# Shaping a minibinder against a bacterial transposase

The target was a bacterial IS3/IS911 family transposase.

Target sequence: MAKPYPQEFRDDVVAVARQGQASLKQIAKDFGISEGSLTNWMKQADIEDGRRPGLNDADRAELRELKKRNRLLEQENEVLRRAAAYLSQANLPGK

Starting 82-residue minibinder: SKEYAEALATFKQLKKEQAANIAIPEQLKKEFKEVVDSGGSDKKKKASPADHAKRADANQKSFKALGKKIDALEVKADESSQ

Backbone model:
């Protein structure tokens, strides 16, 4: 099945596409990739160059993992917080 | 480039904040185990359960604040998806 393309290859194809000498459809055909892949790679390059707002796809995936890890840490800490509060009450003299 | 540089800098800062927060639940678990194992006979070295509750509450606020920052960056990152 298809393998991920090396970044070096993707950068080279985007550079060719940016020259404006041929349509994206023709360029994708010449390099043996889908037009959708080429369009996506150009969008990611535009983001990295500051031509579009956002983060590239790899950074967005990492951001989602960061979000997931933060929620797990919050949940674990909440259990500990409740346990500590309970023990604090149980230690009070007055019985 | 300015927008991208700002988004990337924000993301790097959030990764640093999370890395600082990863050890916090493990440390609290360890401290609670020591309180339980001592059976209340230890006299001198331990933070009280109230001290642990206060630290855990502060940590919870930090996790929630970080979550808001992550959500805000996620929204900005998705603007280029249209």
């Amino acid at each position: 099945m298809a393998k991920p393309y090396p970044q070096e290859f993707r950068d080279d194809v985007v550079a060719v596409a940016r020259q404006g000498q041929a349509s994206l459809k023709q360029i994708a055909k010449d390099f043996g990739i889908s037009e959708g892949s080429l369009t996506n790679w150009m969008k990611q390059a535009d983001i990295e160059d500051g031509r579009r707002p956002g983060l590239n796809d790899a950074d967005r995936a990492e951001l989602r993992e960061l979000k997931k890890r933060n929620r797990l840490l919050e949940q674990e800490n909440e259990v500990l917080r409740r346990a500590a509060a309970y023990l604090s009450q149980a230690n009070l003299p007055g019985k | 480039s300015k927008e991208y540089a700002e988004a990337l800098a924000t993301f790097k800062q959030l990764k640093k904040e999370q890395a600082a927060n990863i050890a916090i639940p493990e440390q609290l678990k360890k401290e609670f185990k020591e309180v339980v194992d001592s059976g209340g006979s230890d006299k001198k070295k331990k933070a009280s359960p109230a001290d642990h509750a206060k630290r855990a509450d502060a940590n919870q606020k930090s996790f929630k604040a970080l979550g808001k920052k992550i959500d805000a960056l996620e929204v900005k990152a998705d603007e280029s998806s249209q």

All structures and outcomes here were predicted rather than measured, and real binding may differ.

## The binder's ends and central helical face

The first trial made the binder substitutions Y4R+F63K. Y4 had rested against target I47 and E48, while F63 lay across target L73, E74 and N77. The modelled interface deteriorated, so the starting design was kept. The variant could not be placed reliably on the target. Putting a charge in the middle of the interface may have been costly, though either substitution could be responsible.

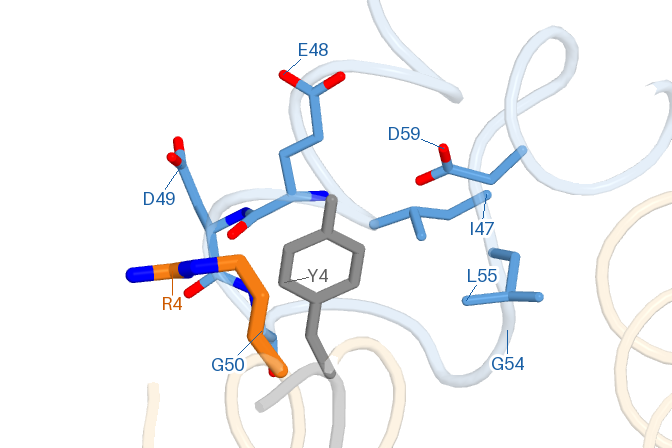
Y4R is overlaid on the earlier pose near target I47 and E48, with the old side chain gray, the new one orange and target residues blue. The close-ups each come from a single predicted structure, whose polar contacts are dashed; the text goes by what most predictions agree on, which may be fewer bonds.

Next came L8Y+S80L. L8 had only grazed target L55 and D59, while S80 touched target I47 and hydrogen-bonded to the backbone of target P53. Predicted affinity increased, making this the best design so far. Y8 leaned against target R52 and hydrogen-bonded to it, whereas binder L80 found no steady partner. Tyrosine's reach and hydroxyl may have helped, but the substitutions were not tested separately.

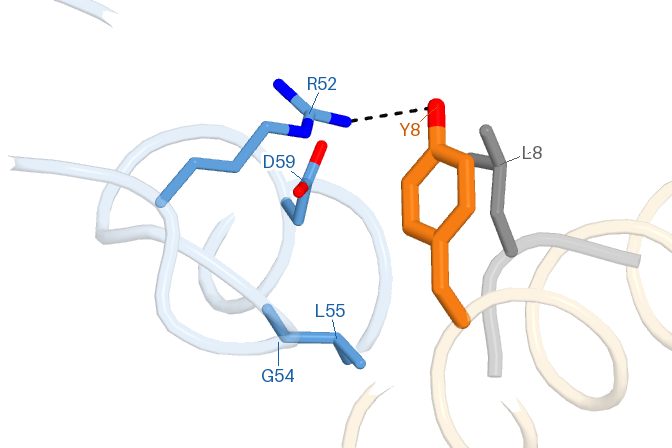
L8Y is shown with target R52, G54, L55 and D59.

In I22W+K29V, the outgoing I22 had touched target R69, and K29 had met target L80 and formed a salt bridge with target E76. Predicted affinity held about level, and the pair was dropped. W22 also reached target L73, while V29 lost the salt bridge, so a gain and a loss may have cancelled.

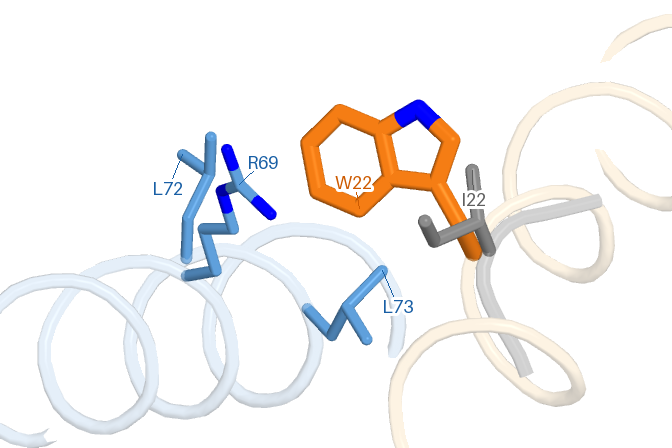
I22W appears beside target R69, L72 and L73.

Y4F+L28I altered Y4, by now against target P53 and G54, and L28, against target L80. The modelled interface was no better or worse, and neither was kept. Both replacements held the same partners, suggesting that Y4's hydroxyl mattered little.

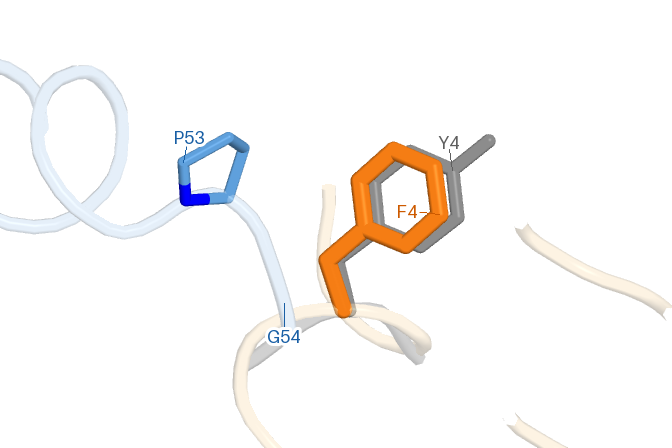
Y4F is shown with target P53 and G54.

## Along the binder's second helix

D71Q replaced an aspartate that formed a salt bridge with target K67. It was expected to leave affinity about the same, so D71 stayed. Glutamine made no lasting contact, which implies that this bridge was dispensable.

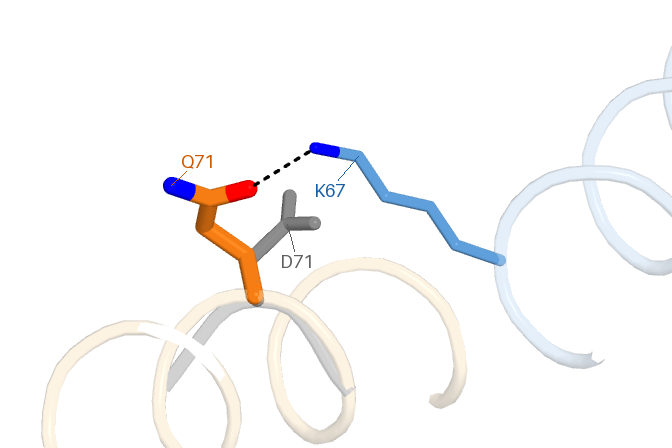
D71Q is drawn with target K67.

A56L+K64R followed. A56 had touched target R81 and hydrogen-bonded through its backbone to target N77, and K64 had paired with target E74. Predicted affinity hardly moved, and the pair was set aside. L56 added packing against target N77 and L80, but the arginine only brushed target E74 and binder L28 lost its contact, perhaps offsetting the gain.

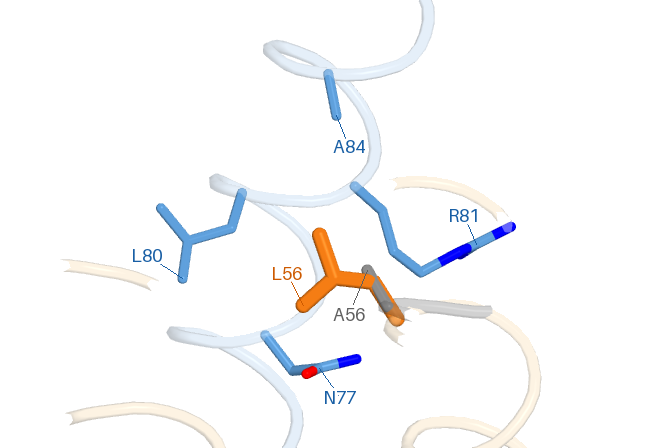
A56L appears among target N77, L80, R81 and A84.

Before P49F+H52I, P49 sat against target L87 and S88, and H52 scarcely reached target A84. The modelled interface improved, and both substitutions were carried forward. F49 kept the proline's partners and joined I52 against target A84. Alanine's small side chain leaves room on a helix surface, which these hydrophobic residues plausibly filled, although their separate contributions are unknown.

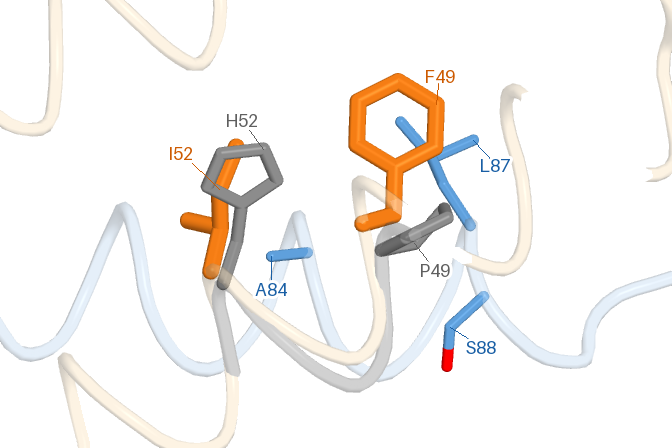
P49F+H52I is shown with target A84, L87 and S88.

## The patches around target L63 and A84

F11R+D78L changed a ring nestled among target L55, D59, E62, L63 and L66, along with an aspartate paired with target R60. This was expected to reduce affinity and was discarded. R11 formed salt bridges with target D59 and E62 but lost target L55 and L66, and L78 had no stable partner. The new charge pairs apparently could not repay the lost packing, the lost bridge, or both.

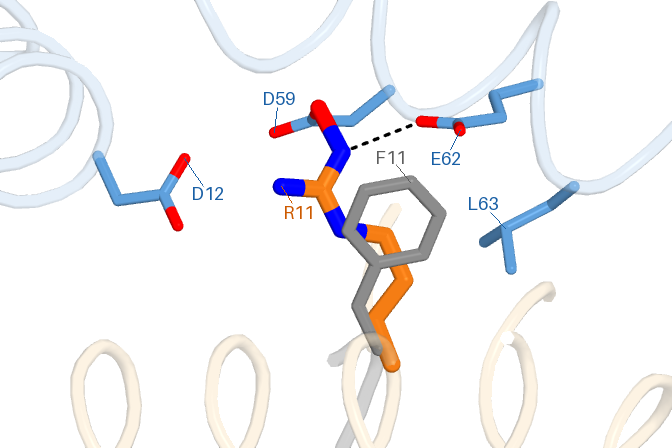
F11R is drawn with target D59, E62 and L63.

F49V+A53S involved F49, against target A84, L87 and S88, and A53, against target A84 and A85. With predicted affinity essentially unchanged, the best design so far stood. Valine retained the ring's partners, while serine kept only target A84. Position 49 therefore seemed not to require an aromatic side chain.

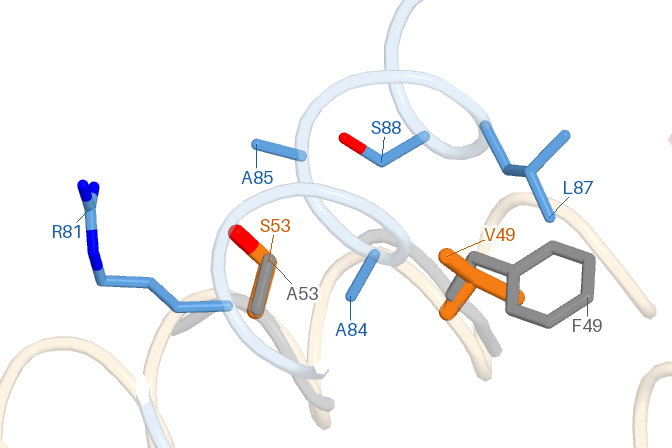
F49V+A53S appears with target R81, A84, A85, L87 and S88.

F11N+A56S again removed the ring from its leucine-rich patch, and also changed the alanine beside target N77 and R81. Predicted affinity decreased, so neither was retained. S56 preserved alanine's contacts, but N11 touched only target L55. Lost hydrophobic packing at position 11 is the likelier cause, though it was not isolated.

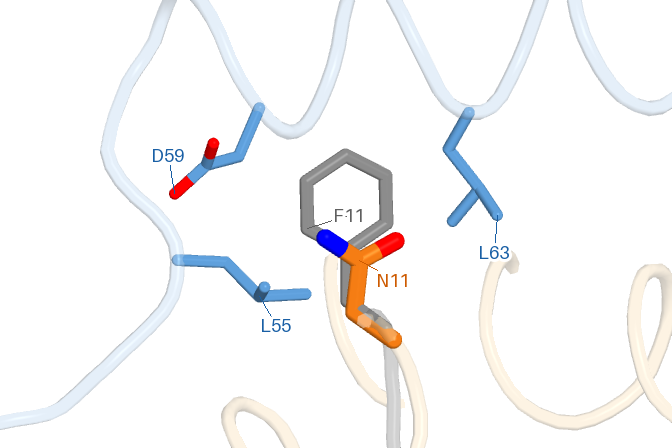
F11N is shown with target L55, D59 and L63.

## Along the binder's first helix

P25L replaced a mid-helix proline that touched target L73. The substitution was expected to enhance affinity and became part of the best design so far. Leucine settled against target E76 and N77, while binder Q18 and I22 took up contact with target L73. Proline interrupts helical hydrogen bonding, so the benefit may reflect a more regular helix as well as leucine's reach.

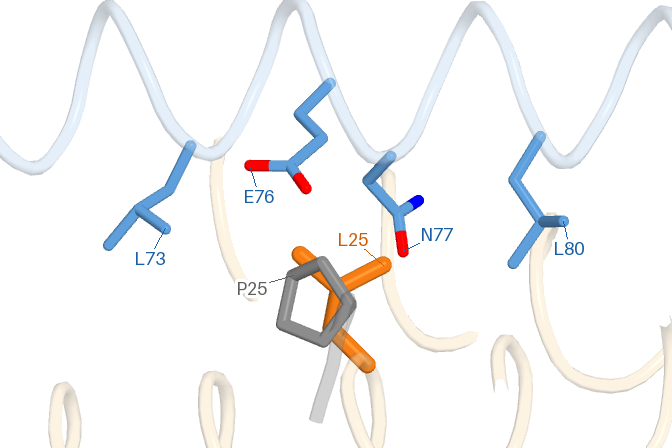
P25L is drawn beside target L73, E76, N77 and L80.

Y4M+I22V changed residues lying against target P53 and L73, respectively. The modelled interface remained comparable, and the pair was not adopted. Each replacement kept its partner, suggesting some freedom in side-chain size.

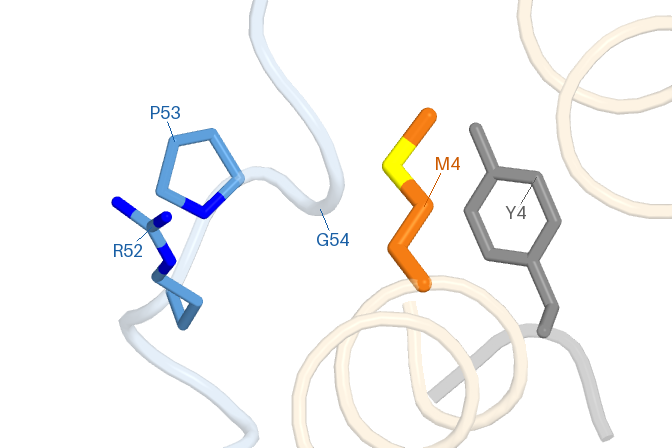
Y4M appears with target R52, P53 and G54.

F32L exchanged a ring spanning target L80, A83, A84 and L87. Little changed in predicted affinity, and F32 stayed. Leucine reached only target L80 and A84, but binder L28 gained contact with target L80, possibly compensating.

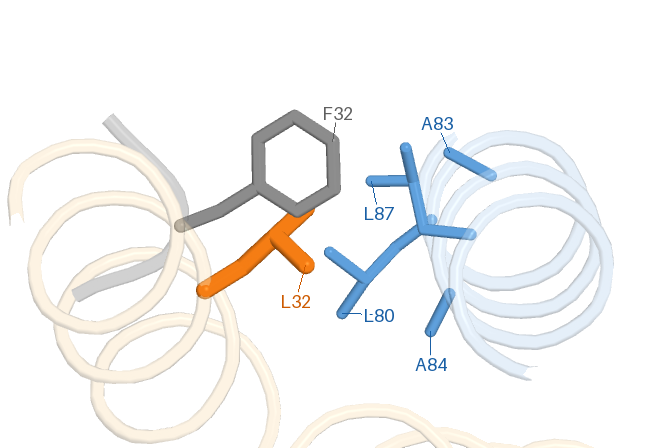
F32L is shown with target L80, A83, A84 and L87.

## The central face and the target's flanking loops

In Y8F+F63L, Y8 had most recently rested on target L55, and F63 on target L73, E74 and N77. No clear shift in affinity was predicted, and both were left behind. F8 only skimmed the target, but the new leucine kept the ring's contacts, including its backbone hydrogen bond to target N70. Hydrophobic character may matter more than aromaticity at position 63, consistent with the earlier lysine variant.

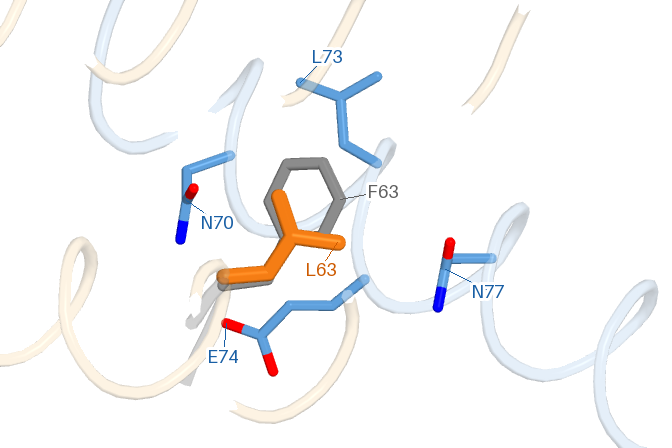
F63L appears among target N70, L73, E74 and N77.

Y4W+K46R altered opposite ends of the interface. Y4 had touched target P53, while K46 met target S88 and L92 and hydrogen-bonded to the backbone of target A90. The modelled interface deteriorated, and the pair was rejected. W4 shifted to target G54 and L55, and R46 spread along target S88, Q89, A90 and L92 without the hydrogen bond. That loss or tryptophan's bulk may have hurt, but the contacts do not settle which.

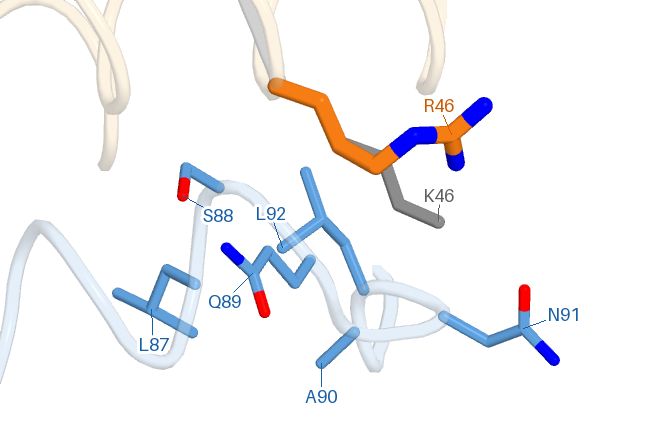
K46R is drawn with target residues L87 through L92.

Y4V+K29I replaced the same tyrosine and the lysine paired with target E76. Predicted affinity stayed similar, and neither was kept. V4 contacted target P53 and G54, while I29 hardly reached the target. The salt bridge again seemed expendable.

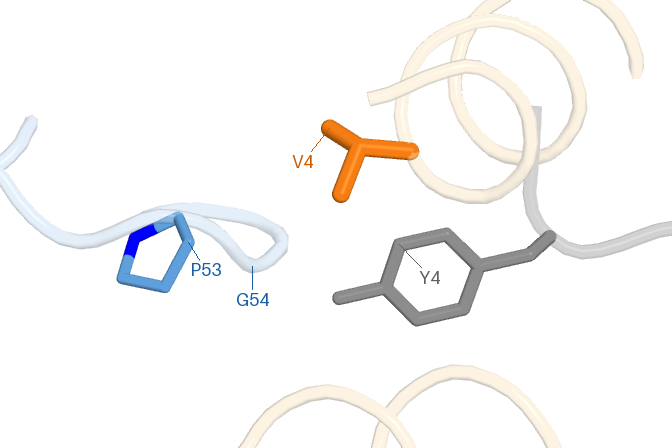
Y4V is shown beside target P53 and G54.

## The whole interface

The best design overall carried L8Y+P25L+P49F+H52I+S80L. Its interface was confidently modelled and ranked far above that of the start.

Final sequence: SKEYAEAYATFKQLKKEQAANIAILEQLKKEFKEVVDSGGSDKKKKASFADIAKRADANQKSFKALGKKIDALEVKADELSQ

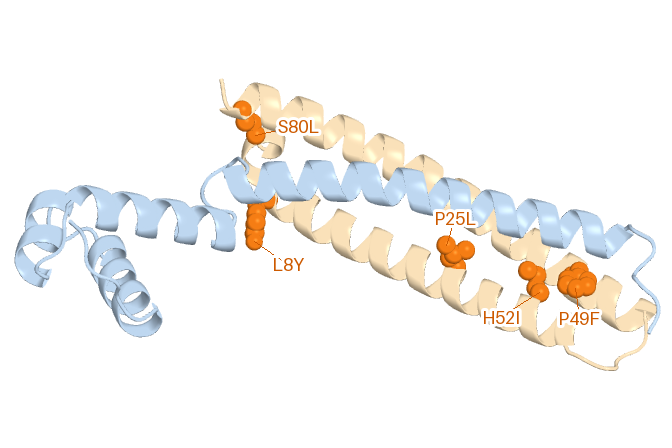
The final complex shows the target in pale blue, the binder in pale orange and side chains that differ from the start as orange spheres.

The predictions favor two binder helices laying hydrophobic side chains along the target from L55 to L87. They favor phenylalanine at binder position 11, leucine over proline at 25, and nonpolar residues at 49 and 52 around target A84. Rings were not always needed, since variants with leucine at 32 or 63, or valine at 49, fared about as well. Tyrosine at 8 and leucine at 80 were favored as a pair.

Among polar contacts, the final model had binder N59 and Q60 hydrogen-bonding to target N77, though neither was varied. The salt bridges from binder K29 and D71 appeared optional, and binder position 4 accepted phenylalanine, methionine or valine.

The predictions argue against charged or polar residues at binder position 11, and against the combinations Y4R+F63K and Y4W+K46R. Each of these warnings rests on paired substitutions, so the blame on any single residue remains an inference.